# Swaps in a minibinder for a DUF4399 domain-containing protein

The target is a DUF4399 domain-containing protein from Chitinibacteraceae.

Target sequence: MTRSLLPSLLLTLASAAWAGHCDTARAATPVTAPAPPAYRLEAVIGRTDGLYTVAARTDLALSSEHYGGAHVPDEGHVHLYVNGRLIGPITSAQPLYLPPLTKGDNVVRLVLASNDHVESIYQVATEAHVGVD

Starting binder: MSKKDALIIILIQRLEQLIFMLKSFKKNIKKGSKSKSFKDFIREIKAWFDWLQELFEKLIEEIEQ

The predicted pose of the binder on its target:
């Protein structure tokens, strides 16, 4: 009888992703009323002078002044990855030129980070796909 | 835009960002040279430098064509 195999097989793939929950995200801690602030993060892909750009849209306070310094609550910057490679920080809403992209699918990943470069403190990430002919 | 011009624009942006990162590193070096975040900062700078070298290599290739 395989009545529920589809859900379990699909959930197995999700479980593999879920296995990374060993961080305190699952925190067995009950979600009692005041949910912590949730930050939004979007990768905005554009073009400037014929070159691909990315901008981070977020409600986290981005600080170039405190970049690399001590953690300040609700403040930080964005780590930019292209095809899994760390490209650099984004410390403002200004668009940045992407490195030369490869033909085909390119993955642009943004991750919120604290001033002292800790990505796990906010646990917010997003990806955008850029197809290059 | 030529491929050479594009590489130059990206290279200039990367150099400006590297200078910014180094200034931040200098400002913060007194506070915790042995902390985990300090080691991660050094590794980030190393990664930027390696990528910068790759961009220069690509630009040289374009010039030599």
């Amino acid at each position: 009888m395989t009545r529920s195999l589809l859900p379990s097989l699909l959930l197995t793939l999700a479980s593999a992703a879920w296995a990374g929950h060993c961080d305190t995200a699952r925190a067995a801690t009950p979600v009692t009323a005041p949910a912590p602030p949730a930050y939004r993060l979007e990768a905005v892909i554009g073009r400037t002078d014929g070159l691909y750009t990315v901008a981070a849209r977020t409600d986290l306070a981005l600080s170039s002044e405190h970049y690399g310094g001590a953690h300040v609550p609700d403040e930080g910057h964005v780590h930019l990855y292209v095809n899994g490679r760390l490209i650099g920080p984004i410390t403002s809403a200004q668009p940045l030129y992407l490195p030369p992209l490869t033909k085909g699918d390119n993955v642009v990943r943004l991750v919120l980070a604290s001033n002292d470069h800790v990505e796990s403190i906010y646990q917010v990430a997003t990806e955008a796909h850029v197809g290059v002919d | 835009m030529s491929k050479k011009d594009a590489l130059i624009i990206i290279l200039i942006q990367r150099l400006e960002q590297l200078i910014f990162m180094l200034k931040s590193f200098k400002k913060n070096i007194k506070k915790g040279s042995k902390s985990k975040s300090f080691k991660d900062f050094i590794r980030e700078i190393k990664a930027w430098f390696d990528w910068l070298q790759e961009l220069f290599e690509k630009l040289i290739e374009e010039i030599e064509q």

All structures and effects on binding described here are computed predictions, not measurements.

## F41H and L55Y

Should I prioritize F41H with L55Y when choosing binders to make? Yes, predicted binding rises, and this variant becomes the best design so far.

On the binder's second helix, His41 keeps phenylalanine's contacts with target Tyr67 and His117 and adds a hydrogen bond to His117. Further along, Tyr55 still meets target Pro100, but also reaches Pro99 and hydrogen-bonds to the Leu98 backbone. Both rings bring a polar group that finds a partner, so either swap could explain the gain.

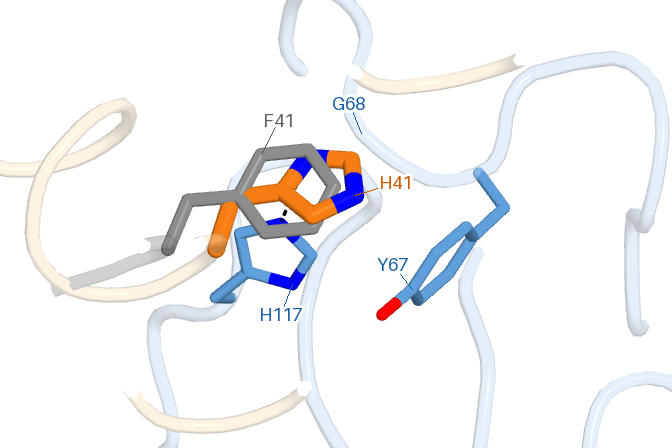
F41H beside target Tyr67, Gly68 and His117, with the old side chain gray, the new one orange and the target's residues blue. The close-ups each come from a single predicted structure, whose polar contacts are dashed; the text follows the consensus of the predictions, so the two can differ.

## A6L

Would you expect A6L to help the binder engage the target? Yes, it should help, and it is carried forward.

Alanine, early in the first helix, only grazes target Leu51. Leucine reaches Asp49, Leu51 and Tyr97 on the target, probably covering surface that a methyl group leaves exposed.

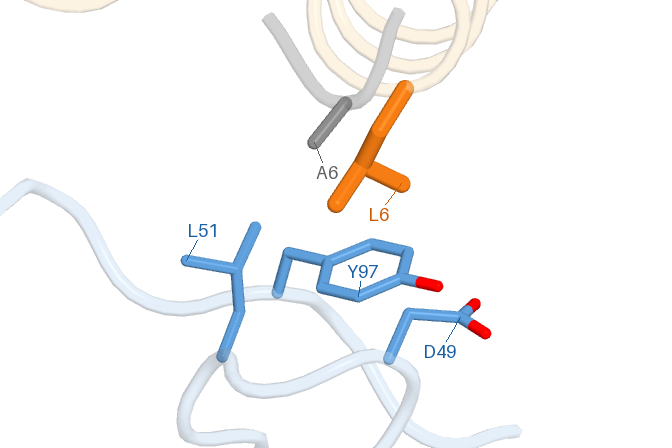
A6L with target Asp49, Leu51 and Tyr97.

## N28E and H41Y

Is the variant with N28E and H41Y worth pursuing? No, it is predicted to bind far worse.

At the end of the first helix, Glu28 touches target Gly68 and Gly69 but loses asparagine's hydrogen bond to the Gly68 backbone. Tyr41 stays against target Tyr67 and His117 and reaches Gly68, yet gives up the bond to His117. The lost bonds may matter, though the swaps cannot be judged separately.

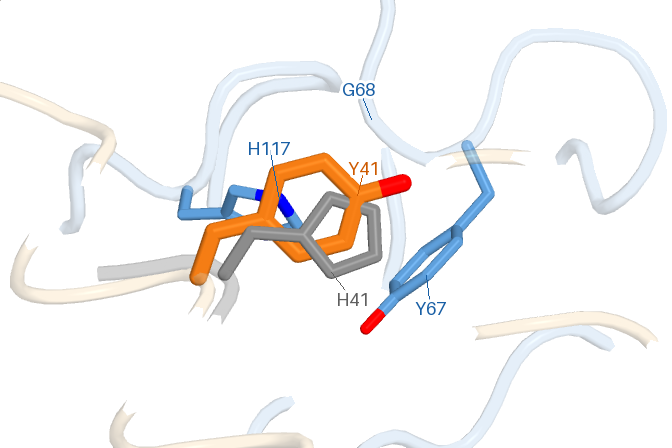
H41Y with target Tyr67, Gly68 and His117.

## S24K

Does S24K deserve priority? Not particularly: predicted binding is about the same, so serine stays.

Both side chains lie against target Tyr67 from the first helix. The longer lysine also hydrogen-bonds to the target's Glu65 backbone, while binder Asn28 loses its close fit against Gly68. The gain and loss may cancel.

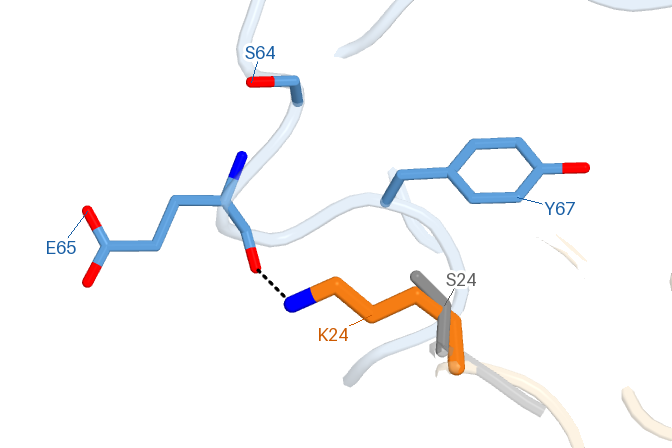
S24K with target Ser64, Glu65 and Tyr67.

## L6I and A47H

Should L6I with A47H improve engagement? No, the pair is expected to hinder it severely.

Ile6 retains target Asp49 and Leu51 but misses Tyr97. On the second helix, His47 touches target Leu86 alone, where alanine also meets Ile87, and neighboring binder Trp48 loses its backbone hydrogen bond with Ile87. Histidine may crowd this target strand, although isoleucine's different branching could also contribute.

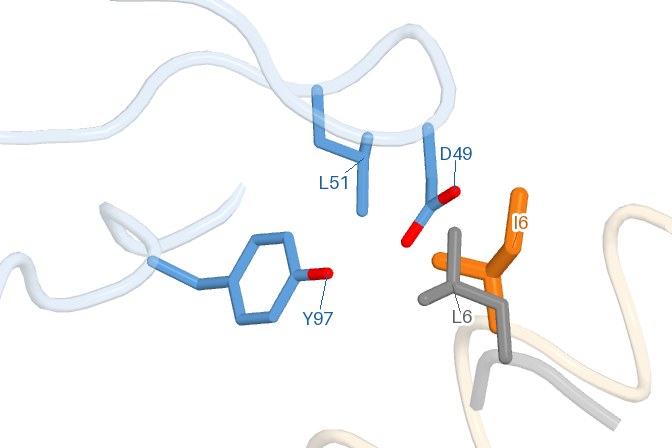
L6I with target Asp49, Leu51 and Tyr97.

## S24W and D40Y

Is S24W with D40Y worth following up? No, modelled binding is far worse.

Binder Ser24 normally rests against target Tyr67, and binder Asp40 against target His117. With large aromatics at both positions, the binder cannot be placed reliably. Crowding is plausible, but there are no dependable new contacts to show which swap is responsible.

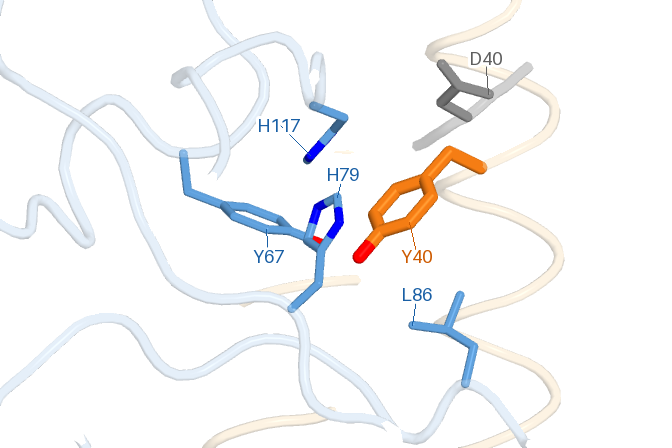
D40Y with target Tyr67, His79, Leu86 and His117.

## H41L

Should H41L be high on the list to make? No, predicted binding falls steeply.

Binder His41 fits against target Tyr67 and His117 and hydrogen-bonds to the latter. With leucine, the way the binder docks becomes uncertain. Leucine has neither a flat ring nor a polar group, and this lone swap suggests that at least one of those features matters here.

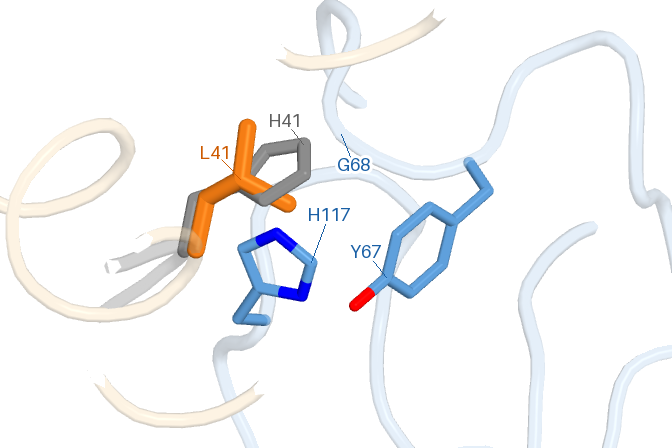
H41L with target Tyr67, Gly68 and His117.

## R14I

Would you expect R14I to help? No, modelled engagement is essentially unaffected, and arginine stays.

From the first helix, Arg14 hydrogen-bonds to the target's Tyr97 backbone, whereas isoleucine makes no lasting contact. Binder Tyr55 also loses its bond to target Leu98, while binder Phe20 picks up target Thr91. Both hydrogen bonds appear dispensable in this setting.

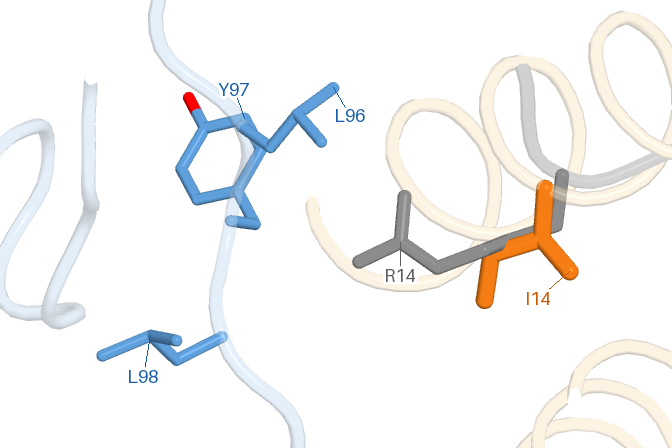
R14I with target Leu96, Tyr97 and Leu98.

## N28H

Is N28H worth pursuing? Not for binding, which is predicted to stay about level, so asparagine remains.

Histidine gives up the hydrogen bond to the target's Gly68 backbone but lies across both Gly68 and Gly69. Glycines leave the backbone accessible, and a ring covering it may make up for the missing bond.

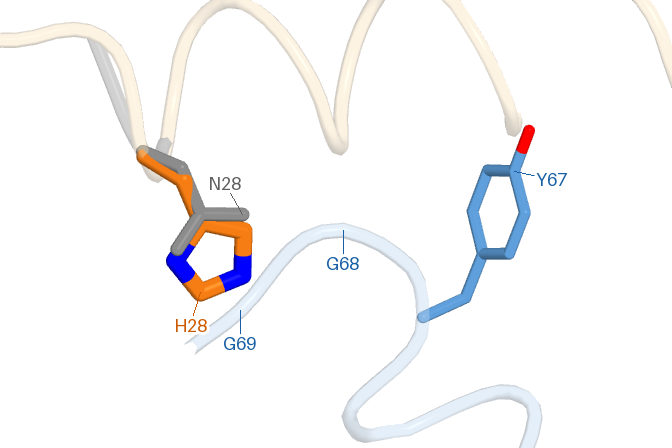
N28H with target Tyr67, Gly68 and Gly69.

## R43K

Should I prioritize R43K? There is no particular reason to: predicted binding hardly moves, and the swap is not kept.

Arg43, on the second helix, leans against target Leu86. Lysine preserves the positive charge but only skims that residue, suggesting that the contact contributes little.

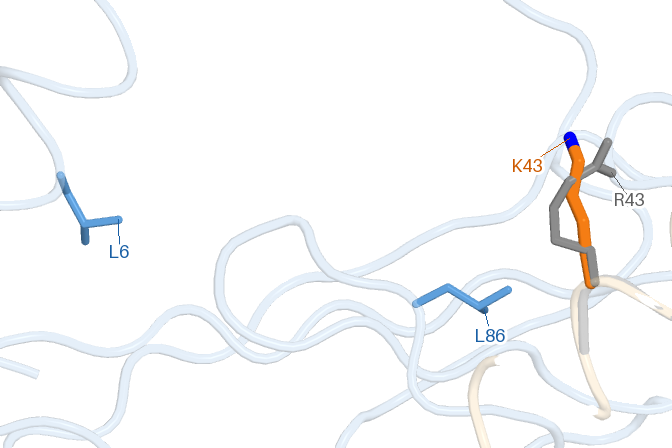
R43K near target Leu86.

## R43V

Is R43V likely to aid engagement? No, the prediction is again about the same, and arginine remains.

Valine removes the charge and most of the length, leaving only a faint touch on target Leu86. Together with the lysine variant, this suggests that binder position 43 needs neither feature.

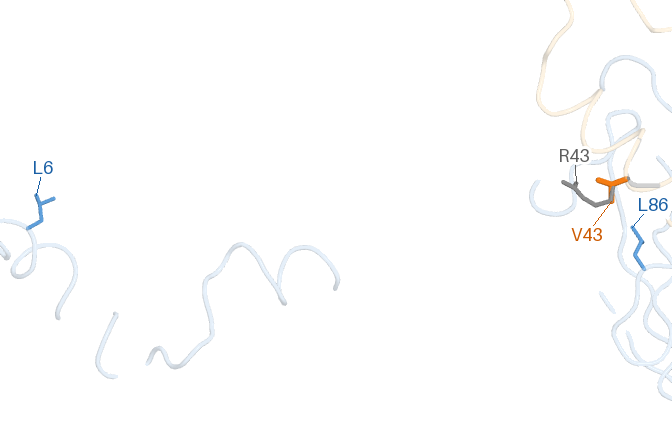
R43V near target Leu86.

## I10F and S37N

Does I10F with S37N merit further work? No, it is predicted to bind much worse.

On the first helix, Phe10 extends isoleucine's contact with target Tyr97 to Leu98 and Pro99. On the second, Asn37 settles against target Asp116, which serine only brushes. However, binder Ala47 and Trp48 lose their contact and backbone bond, respectively, with target Ile87. Added bulk may displace the second helix, though neither swap is tested alone.

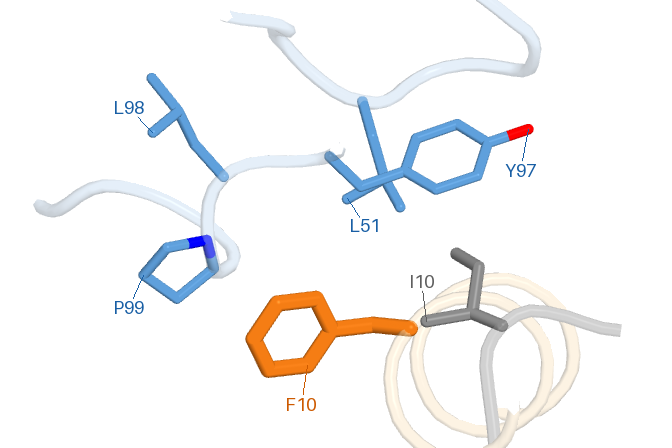
I10F with target Leu51, Tyr97, Leu98 and Pro99.

## N28S

Should N28S move up the queue? No, predicted binding falls.

Serine preserves asparagine's hydrogen bond to the target's Gly68 backbone but no longer fits snugly against that residue. Since histidine holds level without the bond, covering this loop may count for more than hydrogen-bonding to it.

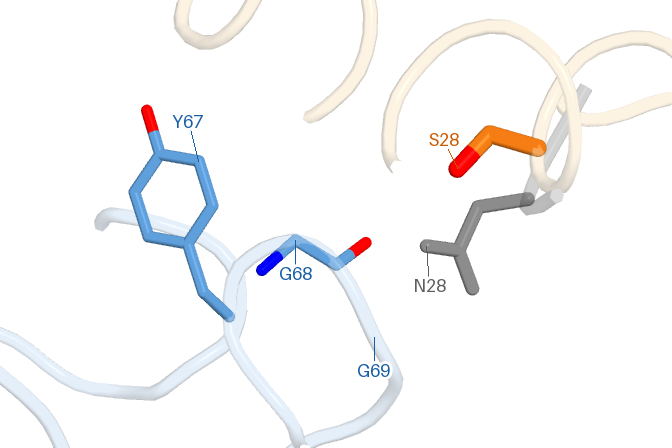
N28S with target Tyr67, Gly68 and Gly69.

## S33M and W51V

Would you expect S33M with W51V to help? Yes, it should help greatly, and this variant becomes the best design so far.

In the loop between the binder's helices, Met33 just grazes target Gly68, where serine has no consistent contact. On the second helix, Trp51 spans target Ile87 and Leu96 through Pro99, while valine keeps only Ile87 and Pro99. Binder Gln17 gains a hydrogen bond to target Thr91. A smaller side chain may let the helices seat better, but the contacts do not readily explain so large a gain, and neither swap can take sole credit.

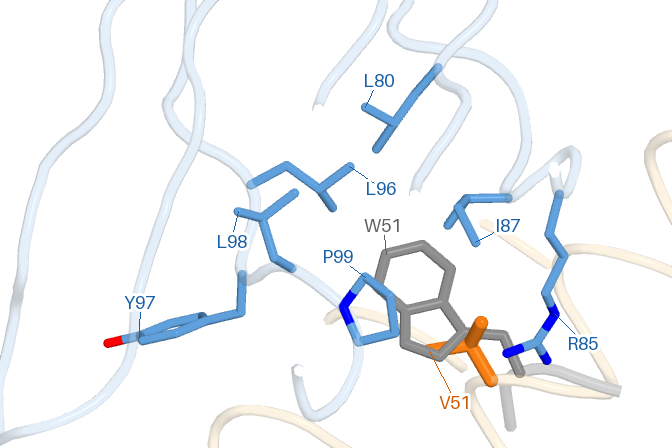
W51V with target Arg85, Ile87 and Leu96 through Pro99.

## M21N and W48I

Is M21N with W48I worth pursuing? No, computed binding is far worse.

On the first helix, Met21 bridges target Tyr67 and Pro89; asparagine hydrogen-bonds to Tyr67 but lets go of Pro89. Binder Trp48 covers target Gly88, Pro89 and Leu96 and shares a backbone bond with Ile87, whereas isoleucine retains only Pro89. Binder Gln17 also trades its bond to target Thr91 for one to the Pro89 backbone. Both swaps shrink the nonpolar contact here, which probably hurts.

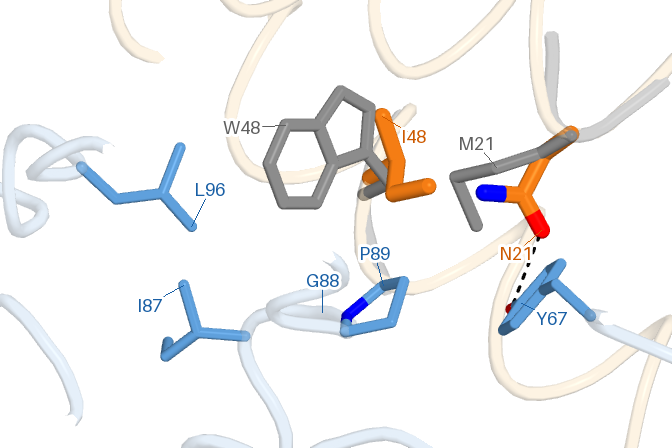
W48I and M21N with target Tyr67, Ile87, Gly88, Pro89 and Leu96.

## M21N

Should I prioritize M21N on its own? No, predicted binding drops sharply even with binder Trp48 intact.

Asparagine again touches target Tyr67 without reaching Pro89. Binder Phe20 and Ser24 come away from Tyr67, and Gln17 loses its bond to target Thr91. Methionine's long nonpolar chain seems to hold this patch together. Its loss could account for the previous result, leaving the cost of W48I unknown.

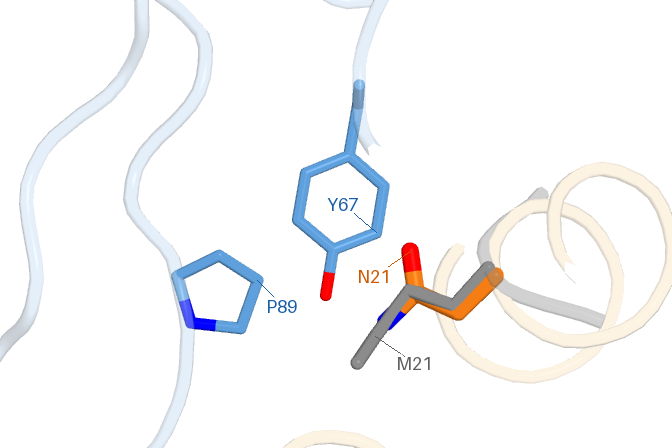
M21N with target Tyr67 and Pro89.

## R43K and A47N

Should R43K with A47N help the binder engage? No, the pair is expected to hinder engagement.

Lys43 loses arginine's faint contact with target Leu86. Asn47 keeps alanine's contacts with target Leu86 and Ile87 and adds a hydrogen bond to the Leu86 backbone, but binder Gln17 loses its bond to target Thr91. Because R43K is neutral in an earlier design, A47N is the likelier cause, perhaps by being too large for the gap.

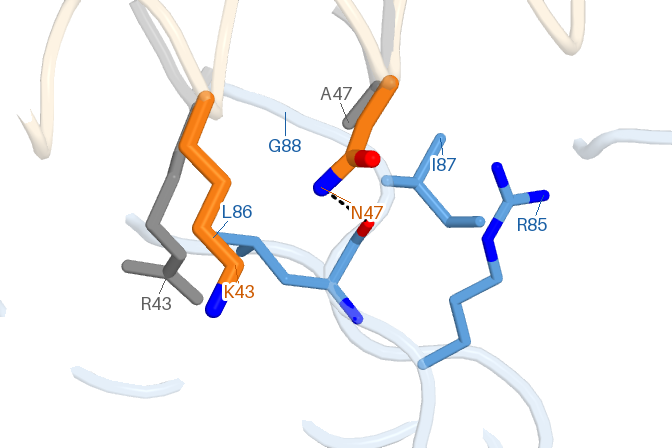
A47N and R43K with target Arg85, Leu86, Ile87 and Gly88.

## E44Y

Is E44Y a variant to pursue? No, it is predicted to bind worse.

From the second helix, Glu44 hydrogen-bonds to target Tyr67, His79 and His117. Tyrosine keeps only the His79 bond, though it touches target Leu86 and His117. Binder Met21 also parts from Tyr67, and Gln17 from Thr91. A carboxylate can accept hydrogen bonds from several directions, which probably suits this cluster better than a hydroxyl on a bulky ring.

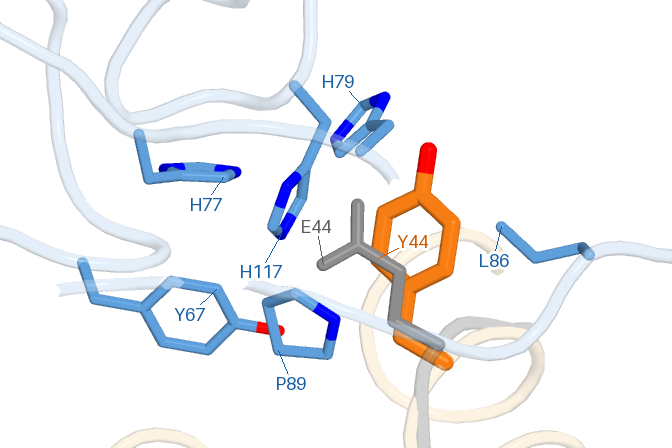
E44Y with target Tyr67, His79, Leu86 and His117.

## K27W and W48Q

Should K27W with W48Q be a priority? No, predicted binding falls a long way, and neither swap is kept.

Lys27, late in the first helix, hydrogen-bonds to the target's Glu65 backbone, while tryptophan finds no stable partner. Gln48 only brushes target Ile87, giving up the backbone bond and the broad cover of Gly88, Pro89 and Leu96. Binder Gln17 again loses target Thr91. Removing the ring at position 48 looks costly, but K27W may share the blame.

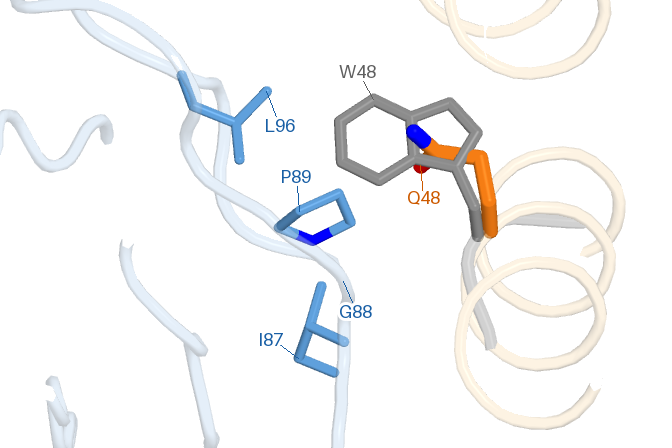
W48Q with target Ile87, Gly88, Pro89 and Leu96.

## The resulting design

The best design overall carries A6L, S33M, F41H, W51V and L55Y. It is predicted to bind far better than the starting binder, with a confidently modelled interface.

Final binder: MSKKDLLIIILIQRLEQLIFMLKSFKKNIKKGMKSKSFKDHIREIKAWFDVLQEYFEKLIEEIEQ

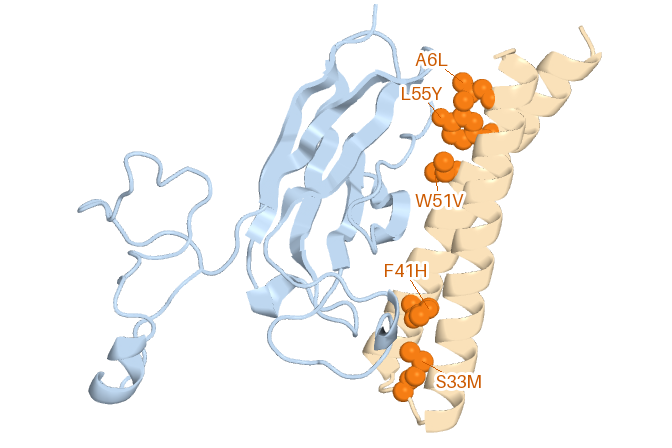
The whole final complex, with the target pale blue, the binder pale orange and the side chains that differ from the start as orange spheres.

## What does this target want from a binder?

Around target Tyr67, Pro89 and His117, the predictions favor a long nonpolar side chain at binder position 21, histidine at 41 and glutamate at 44. Single swaps support each choice and argue against asparagine, leucine and tyrosine, respectively. Binder position 28 seems to need enough size to cover target Gly68: asparagine or histidine, but not serine. Leucine is preferred to alanine at binder position 6, against target Leu51 and Tyr97.

The evidence along target Leu86 through Pro100 comes from paired swaps and is less certain. It favors a small binder residue at 47, the broad ring of tryptophan at 48, valine at 51 (alongside Met33) and tyrosine at 55. The bond from binder Gln17 to target Thr91 accompanies the large gain and is missing from every later, weaker variant, so it may be a sign of good seating.

Binder positions 14 and 43 tolerate the swaps tried, and 24 accepts lysine. The predictions discourage large aromatics at both 24 and 40, and changes that loosen the second helix from target Ile87, even when they add contacts elsewhere.